Researcher: A loop tryptophan stands out in this site, beside other aromatic residues and among many acidic ones. The target is a DUF4240 domain-containing protein from an unclassified Kitasatospora.

Target: MTDVLAELPLERILDYDERFHAVHESVYRWDVWAASYLIGGWFSDDGFIDFRAGLISLGREWFERVAAAPDSLADHPLVDSSGSVDDLEEALLQEDANYAALGAYARVTGVKDSYYDAQEARAASRPKREDIEPDMGEKWDFEDDGEMRRRLPRLAALCLEKDDDDEEGDED

Starting binder: MSLKLFIKRLRWRLADGLPPEVRRRFKRELLKAKSVSESARVFYKYLGPEGLRKFEEHVRKFRAKKAASR

Structure prediction before any mutation:
């Protein structure tokens, strides 16, 4: 992504950045976070930032499916015939997507921190409203397997019900 | 919670000090580990002896906690 953006005029790099952040914020929800927790153990704010970049990297069709119903990730083609989500998790490891515009902007200008000044200047030229708190929906305890099975039944079936087969013979 | 999922969560806790590119390689290699021993080797490779000691301590505590709840 950085290579593609670096071929663009600087204004177009910033246009992409604004769209990326808007799309990224559109899935800042507890149910999406719960899906990340089941798939790869994303439990921190920084981890969830990376997971949402991963969702964007899956492409528009899958992003929109997941945004409508996070449990739909259980249908992703990268979930293998045994029900393993490991290939899906690997595809979601795209945290560099969060920094594509930063990297491209710095490459074009030759100045490492020029992106932040440009981003701030663009934000200052727009009418400001108070930050609107995102509607994250209902929060639940992600360590409560019962709640996970109720809220995200398909992902929970893939990720939680392998206890007896996934342990490496360490019962004793 | 399975031991596999617990180890996935543990890598997030212990990776904070790594550069971003190195963190990604660590996460990808850990996904390929097929056993606790393989996972331990990956933690040692990326986090050194201290990282390995923390990994083993957390796994031991997890196993003890799971055994006590049965």
């Amino acid at each position: 992504m950085t290579d593609v953006l670096a071929e663009l005029p600087l204004e177009r790099i910033l246009d992409y950045d604004e769209r990326f952040h808007a799309v990224h914020e559109s899935v800042y929800r507890w149910d999406v976070w719960a899906a990340s927790y089941l798939i790869g153990g994303w439990f921190s704010d920084d981890g969830f930032i990376d997971f949402r970049a991963g969702l964007i990297s899956l492409g528009r069709e899958w992003f929109e499916r997941v945004a409508a119903a996070p449990d739909s990730l259980a249908d992703h083609p990268l979930v293998d015939s045994s029900g393993s989500v490991d290939d899906l998790e690997e595809a979601l490891l795209q945290e560099d997507a969060n920094y594509a515009a930063l990297g491209a902007y710095a490459r074009v200008t030759g100045v490492k921190d020029s992106y932040y000044d440009a981003q701030e200047a663009r934000a200052a030229s727009r009418p400001k409203r108070e930050d609107i708190e995102p509607d994250m929906g209902e929060k639940w305890d992600f360590e409560d397997d019962g709640e996970m099975r109720r809220r995200l039944p398909r992902l929970a079936a893939l990720c939680l019900e392998k206890d007896d087969d996934d342990e490496e013979g360490d019962e004793d | 919670m399975s031991l596999k999922l617990f180890i996935k969560r543990l890598r997030w806790r212990l990776a904070d000090g790594l550069p971003p590119e190195v963190r990604r390689r660590f996460k990808r290699e850990l996904l390929k580990a097929k056993s606790v021993s393989e996972s331990a080797r990956v933690f040692y490779k990326y986090l050194g002896p201290e990282g390995l000691r923390k990994f083993e301590e957390h796994v031991r505590k997890f196993r003890a906690k799971k055994a006590a709840s049965r």

How do they meet?

Modeller: All structures and binding changes here are computed, not measured. That tryptophan is the target's Trp42, and the binder's Trp12 lies against it. The binder's first helix follows the target from Tyr37 to Phe43, while its second lies across Asp86, Glu89, Glu90 and Leu93.

Researcher: Is complex formation favoured or disfavoured by R28K + V36L?

Modeller: Neither; predicted binding is about the same. In helix 2, Arg28 forms a salt bridge with target Glu90 and hydrogen bonds to nearby backbone. Lys28 only rests on Leu93, so those polar links seem dispensable. Position 36, in helix 3, has no lasting contact either way.

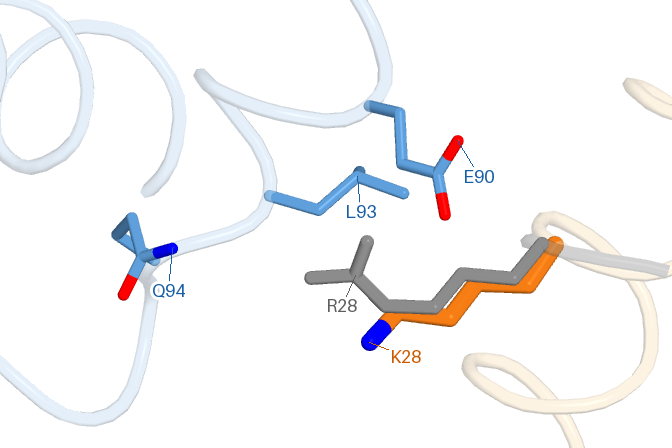
R28K near target Glu90 and Leu93, with the old side chain gray, the new one orange and target residues blue. Dashes in these pictures mark polar contacts in a single prediction; the discussion ignores those that don't recur across predictions.

Researcher: Is R11E + L31F a neutral change?

Modeller: Yes, neutral in the prediction. Glu11, in helix 1, gives up arginine's salt bridge to target Glu89. Phe31, in helix 2, keeps leucine's packing on Glu89 and Glu90 but leaves Asp86. The binder shifts, and its gains and losses may cancel.

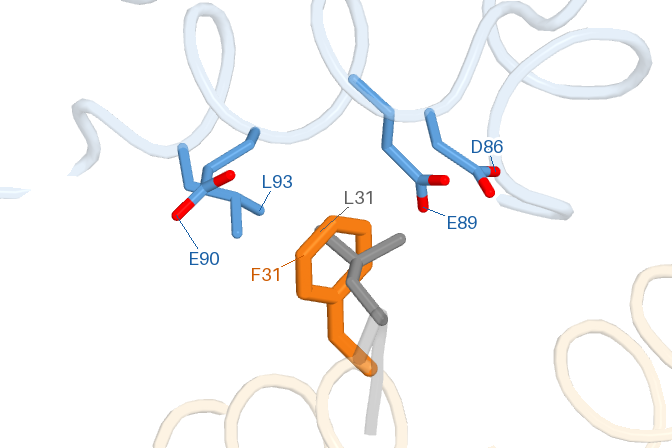
L31F beside target Asp86, Glu89 and Glu90.

Researcher: Verdict on K8R?

Modeller: Predicted to be detrimental. Lys8, in helix 1, hydrogen bonds to the backbone of target Ile39 and pairs with Asp86 and Glu89. With arginine, no reliable binding arrangement emerges. The charge is the same, so the broader tip may fit poorly.

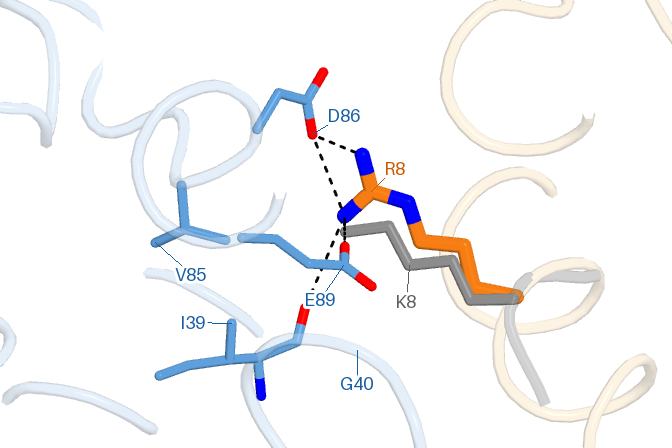
K8R near target Ile39, Asp86 and Glu89.

Researcher: Does L3F favour or disfavour the complex?

Modeller: Neither, as modelled. Leucine and phenylalanine at this helix 1 position only graze the target's acidic tail, so a larger ring has little to grip.

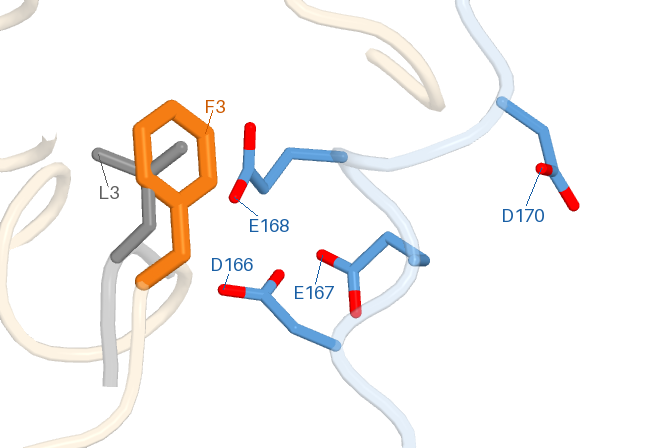
L3F near target Glu168 and Asp170.

Researcher: Is K4N neutral for binding?

Modeller: Yes, it is expected to be. Asn4, in helix 1, merely brushes target Asp86, where lysine makes a salt bridge. The binder's Arg28 also loses its bridge to Glu90. Neither pairing appears essential.

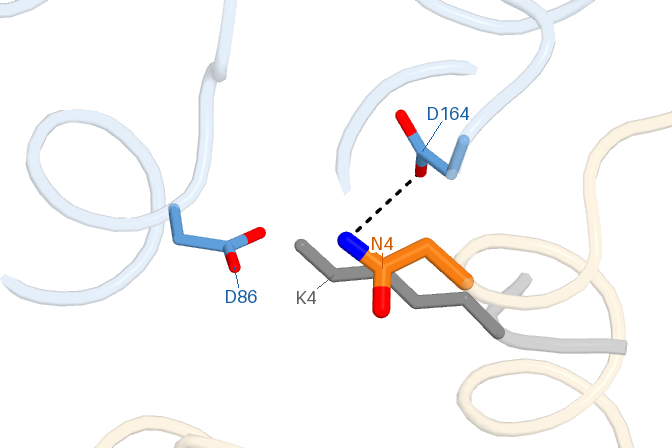
K4N beside target Asp86.

Researcher: Verdict on R9L?

Modeller: Detrimental, by prediction. Arg9, in helix 1, hydrogen bonds to target Tyr37 and packs against it and Gly41. The leucine mutant has no dependable placement, perhaps because this spot needs a long side chain with a polar tip.

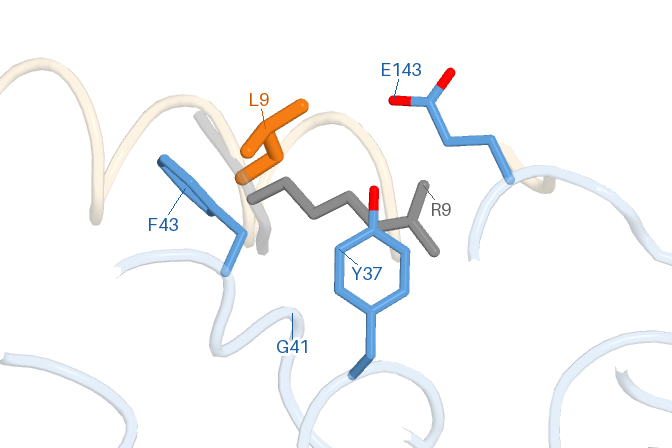
R9L laid onto the earlier design's pose, near target Tyr37 and Gly41.

Researcher: Is complex formation favoured or disfavoured by R11S?

Modeller: Favoured in the model, making this the current lead. Ser11 has no lasting target contact, but as Arg11's bridge to target Glu89 goes, the binder's Lys27 gains one. Removing arginine may let a better-placed partner reach that carboxylate.

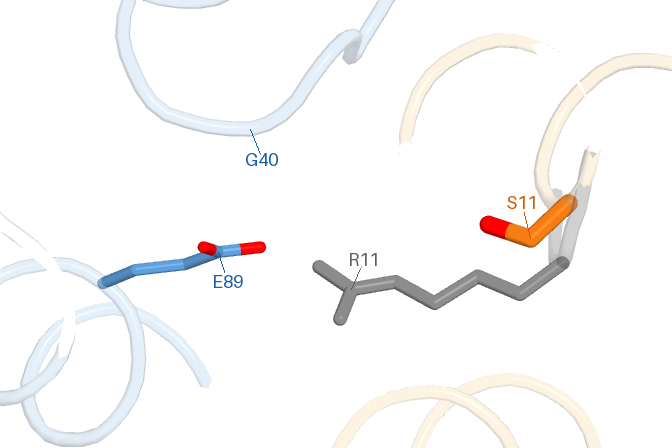
R11S near target Gly40 and Glu89.

Researcher: Is F6H a neutral change?

Modeller: Yes, computed as neutral. Neither ring at this helix 1 position keeps contact with the target, which probably explains the indifference.

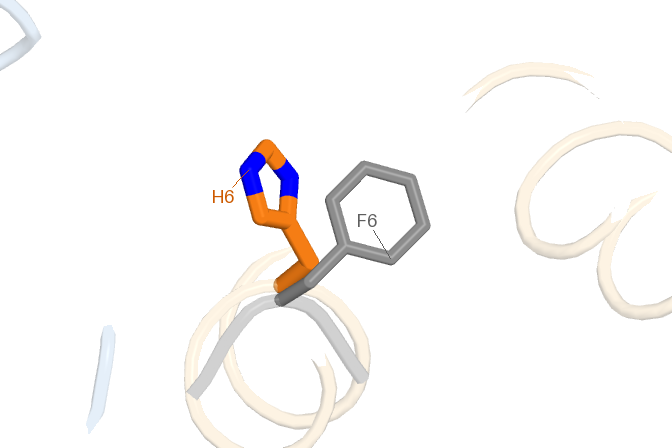
F6H, with no target residue close enough to draw.

Researcher: Verdict on V36L?

Modeller: Predicted neutral. In the current lead, Val36 packs against target Glu168 and makes a backbone hydrogen bond to it. Leu36 loses both, suggesting this hold on the tail counts for little.

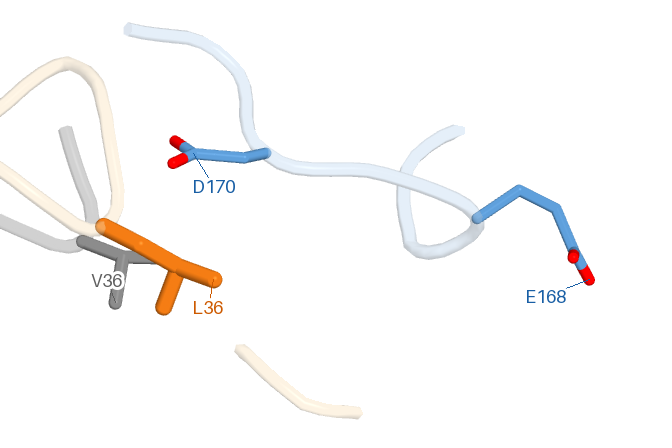
V36L near target Glu168 and Asp170.

Researcher: Does K27W favour or disfavour the complex?

Modeller: It strongly disfavours it in the prediction. Lys27, in helix 2, pairs with target Glu89 and hydrogen bonds to the Gly40 backbone. The mutant finds no convincing fit. A bulky, uncharged ring cannot replace that salt bridge and may crowd the site.

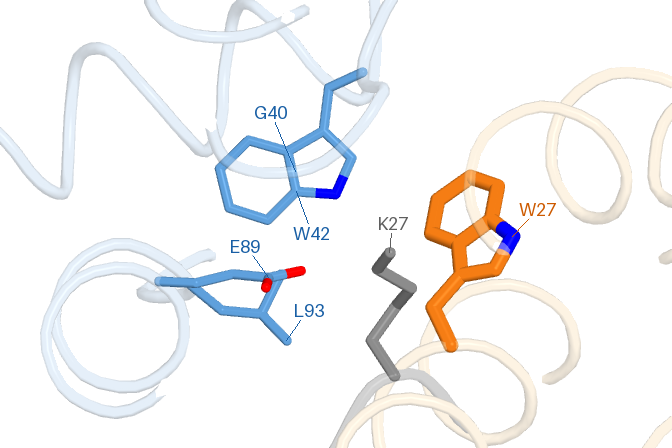
K27W among target Gly40, Trp42, Glu89 and Leu93.

Researcher: Is K4R + V36L neutral for binding?

Modeller: No, it's predicted to be beneficial, and the pair carries forward. Arg4 keeps lysine's bridge to target Asp86, while Leu36 leaves Glu168 and skims Asp170. The binder's Trp12 loses its packing on Gly41. V36L alone is neutral, which points to Arg4 or the combination, though the contacts don't explain the gain.

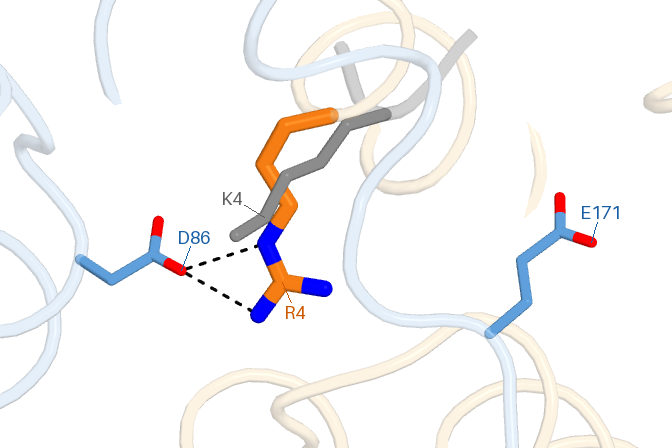
K4R near target Asp86 and Glu171.

Researcher: Verdict on R24H?

Modeller: Detrimental, as modelled. Arg24, in helix 2, rests on target Glu95. His24 touches Leu93 as well, but the binder shifts, gaining some helix 1 contacts while its Leu5 leaves target Cys159. A shorter, mostly uncharged side chain may suit this acidic patch less well.

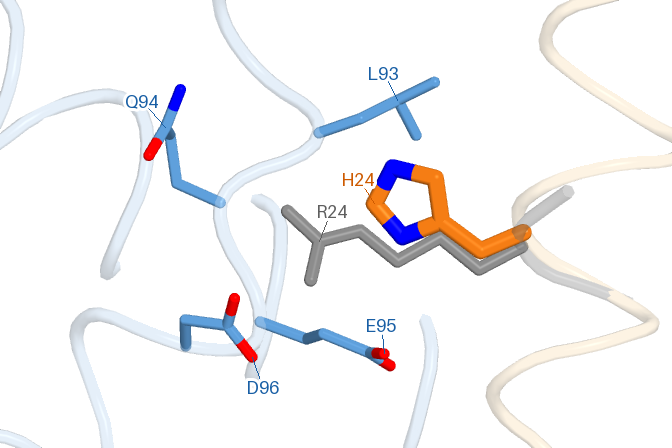
R24H beside target Leu93, Glu95 and Asp96.

Researcher: Is complex formation favoured or disfavoured by R9K?

Modeller: Strongly favoured in the prediction, so this becomes the current lead. Arg9 here only packs on target Tyr37 and Gly41. Lys9 hydrogen bonds to Tyr37, lies against it and Phe43, and forms a salt bridge with Glu143. The binder's Met1 and Leu5 also settle onto Tyr37, although its Lys27 loses some contacts. Lysine's slim chain probably fits along the rings while delivering its charge to the acid.

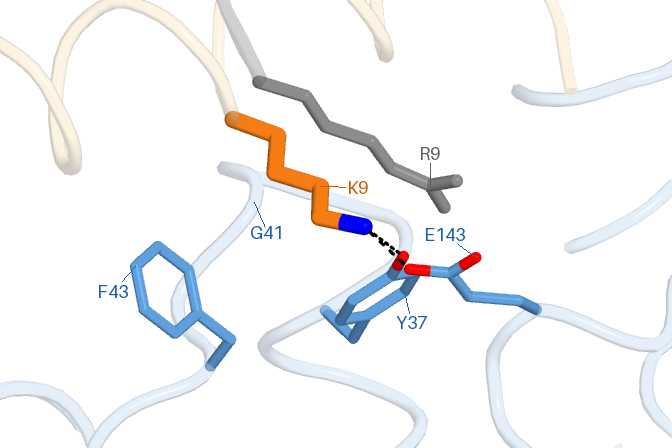
R9K among target Tyr37, Phe43 and Glu143.

Researcher: Is S2D + L31D a neutral change?

Modeller: No, it's expected to be highly detrimental. Ser2, in the binder's opening loop, hydrogen bonds to the backbone of target Cys159 and touches Leu160. Leu31 lies on Asp86, Glu89 and Glu90. The mutant has no trustworthy docked position. Charge repulsion is plausible, but neither substitution can be singled out.

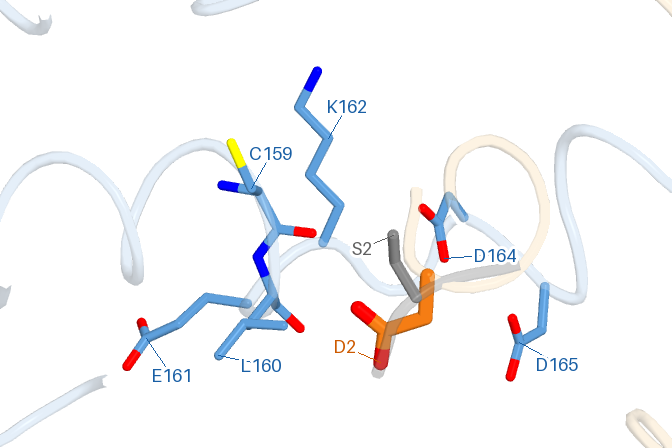
S2D laid onto the earlier design's pose, near target Cys159 and Leu160.

Researcher: Verdict on L36Q?

Modeller: Neutral in the model. Leucine and glutamine both just skim the target's tail, which again seems undemanding. A new salt bridge from binder Lys66 to target Glu161 brings no clear benefit.

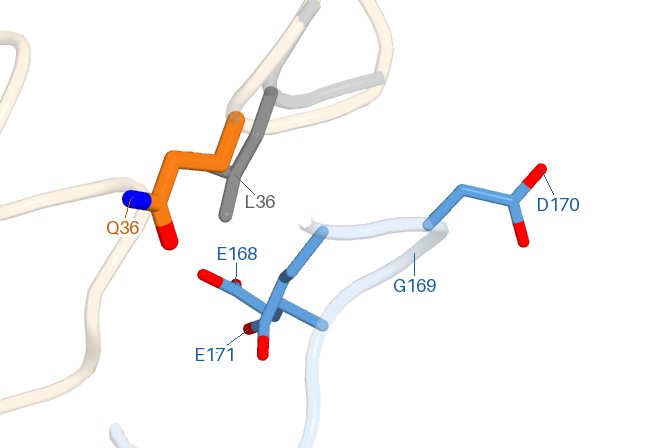
L36Q near target Glu168, Asp170 and Glu171.

Researcher: Does K9A favour or disfavour the complex?

Modeller: It is computed to disfavour it heavily. Ala9 hardly reaches target Gly41 and loses lysine's contacts with Tyr37, Phe43 and Glu143. The binder's Leu5 also leaves Tyr37, and its Trp12 leaves Leu93. As with leucine here, reach and a charged tip seem to be missing.

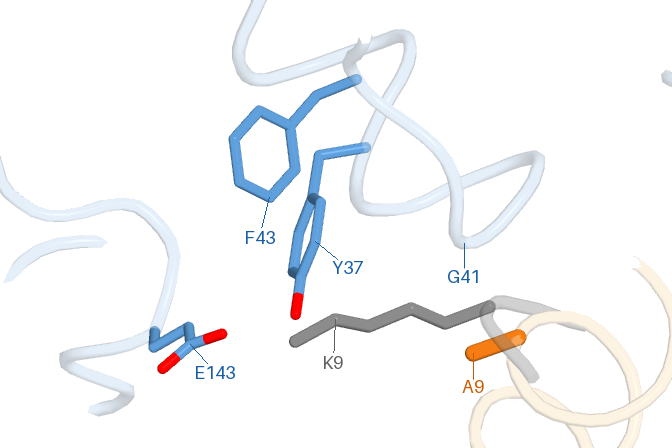
K9A near target Tyr37, Phe43 and Glu143.

Researcher: Is L3M + R24H neutral for binding?

Modeller: No, the predicted loss is large. Met3 packs on target Glu168, which leucine only grazes. His24 still touches Glu95 but lacks the salt bridges Arg24 now makes to Glu95 and Asp96. Binder packing on Tyr37 and Phe43 also thins. R24H is suspect, given its effect alone on an earlier lead, but L3M may contribute.

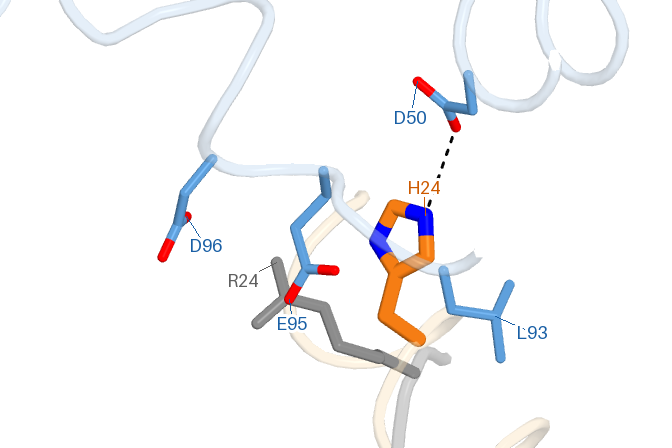
R24H near target Glu95 and Asp96.

Researcher: Verdict on L31R?

Modeller: Predicted to be very detrimental. Arg31 gains salt bridges to target Glu89 and Glu90, yet loses leucine's packing on Asp86. The binder's Lys8 stops packing on Glu89, and its Met1 and Leu5 leave Tyr37. The new charge pairs apparently come at the expense of helix 1's fit.

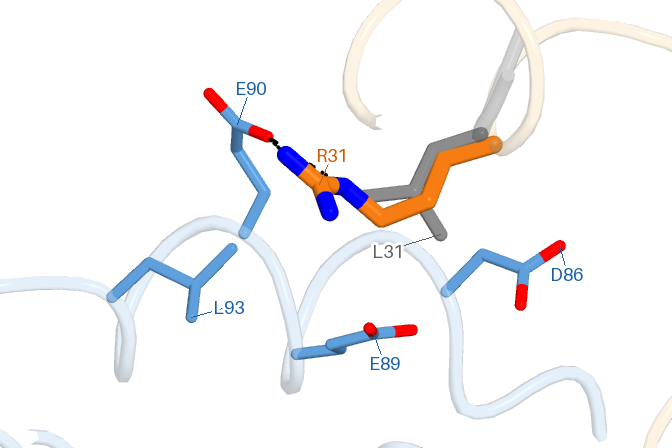
L31R beside target Asp86, Glu89 and Glu90.

Researcher: Which design comes out best overall?

Modeller: The one carrying K4R + R9K + R11S + V36L. It has a confidently modelled interface and is predicted to bind far better than the start.

Final binder: MSLRLFIKKLSWRLADGLPPEVRRRFKRELLKAKSLSESARVFYKYLGPEGLRKFEEHVRKFRAKKAASR

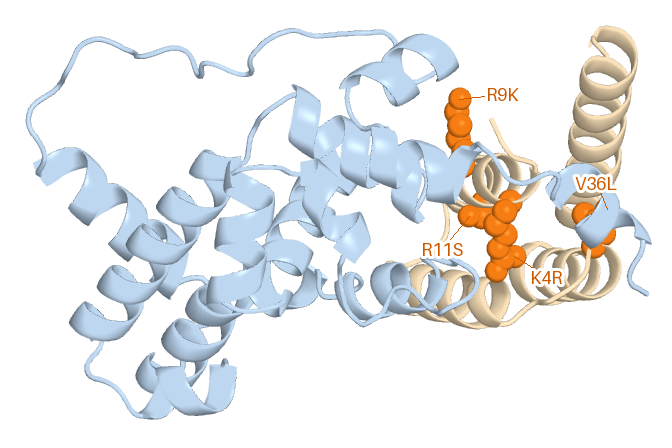
The final complex, with the target pale blue, the binder pale orange and side chains that differ from the start as orange spheres.

Researcher: What does this target want from a binder?

Modeller: The predictions favour precisely placed positive charges. Binder Lys9 reaches past target Tyr37 and Phe43 to Glu143, and Lys8 serves Asp86 and Glu89, with lysine preferred to arginine at both. They also favour Lys27 facing Glu89, Arg24 facing Glu95 and Asp96, and probably Arg4 beside Asp86. A small serine suits position 11.

Binder Met1, Leu5 and Trp12 supply packing around the target's aromatic stretch, though no mutant tests them. Position 31 appears to want a hydrophobic side chain despite its acidic neighbours, while positions 3, 6 and 36 look tolerant. The predictions argue against short or nonpolar residues at 9, histidine at 24, a bulky ring at 27, aspartates at 2 and 31 together, and extra salt bridges that cost existing packing.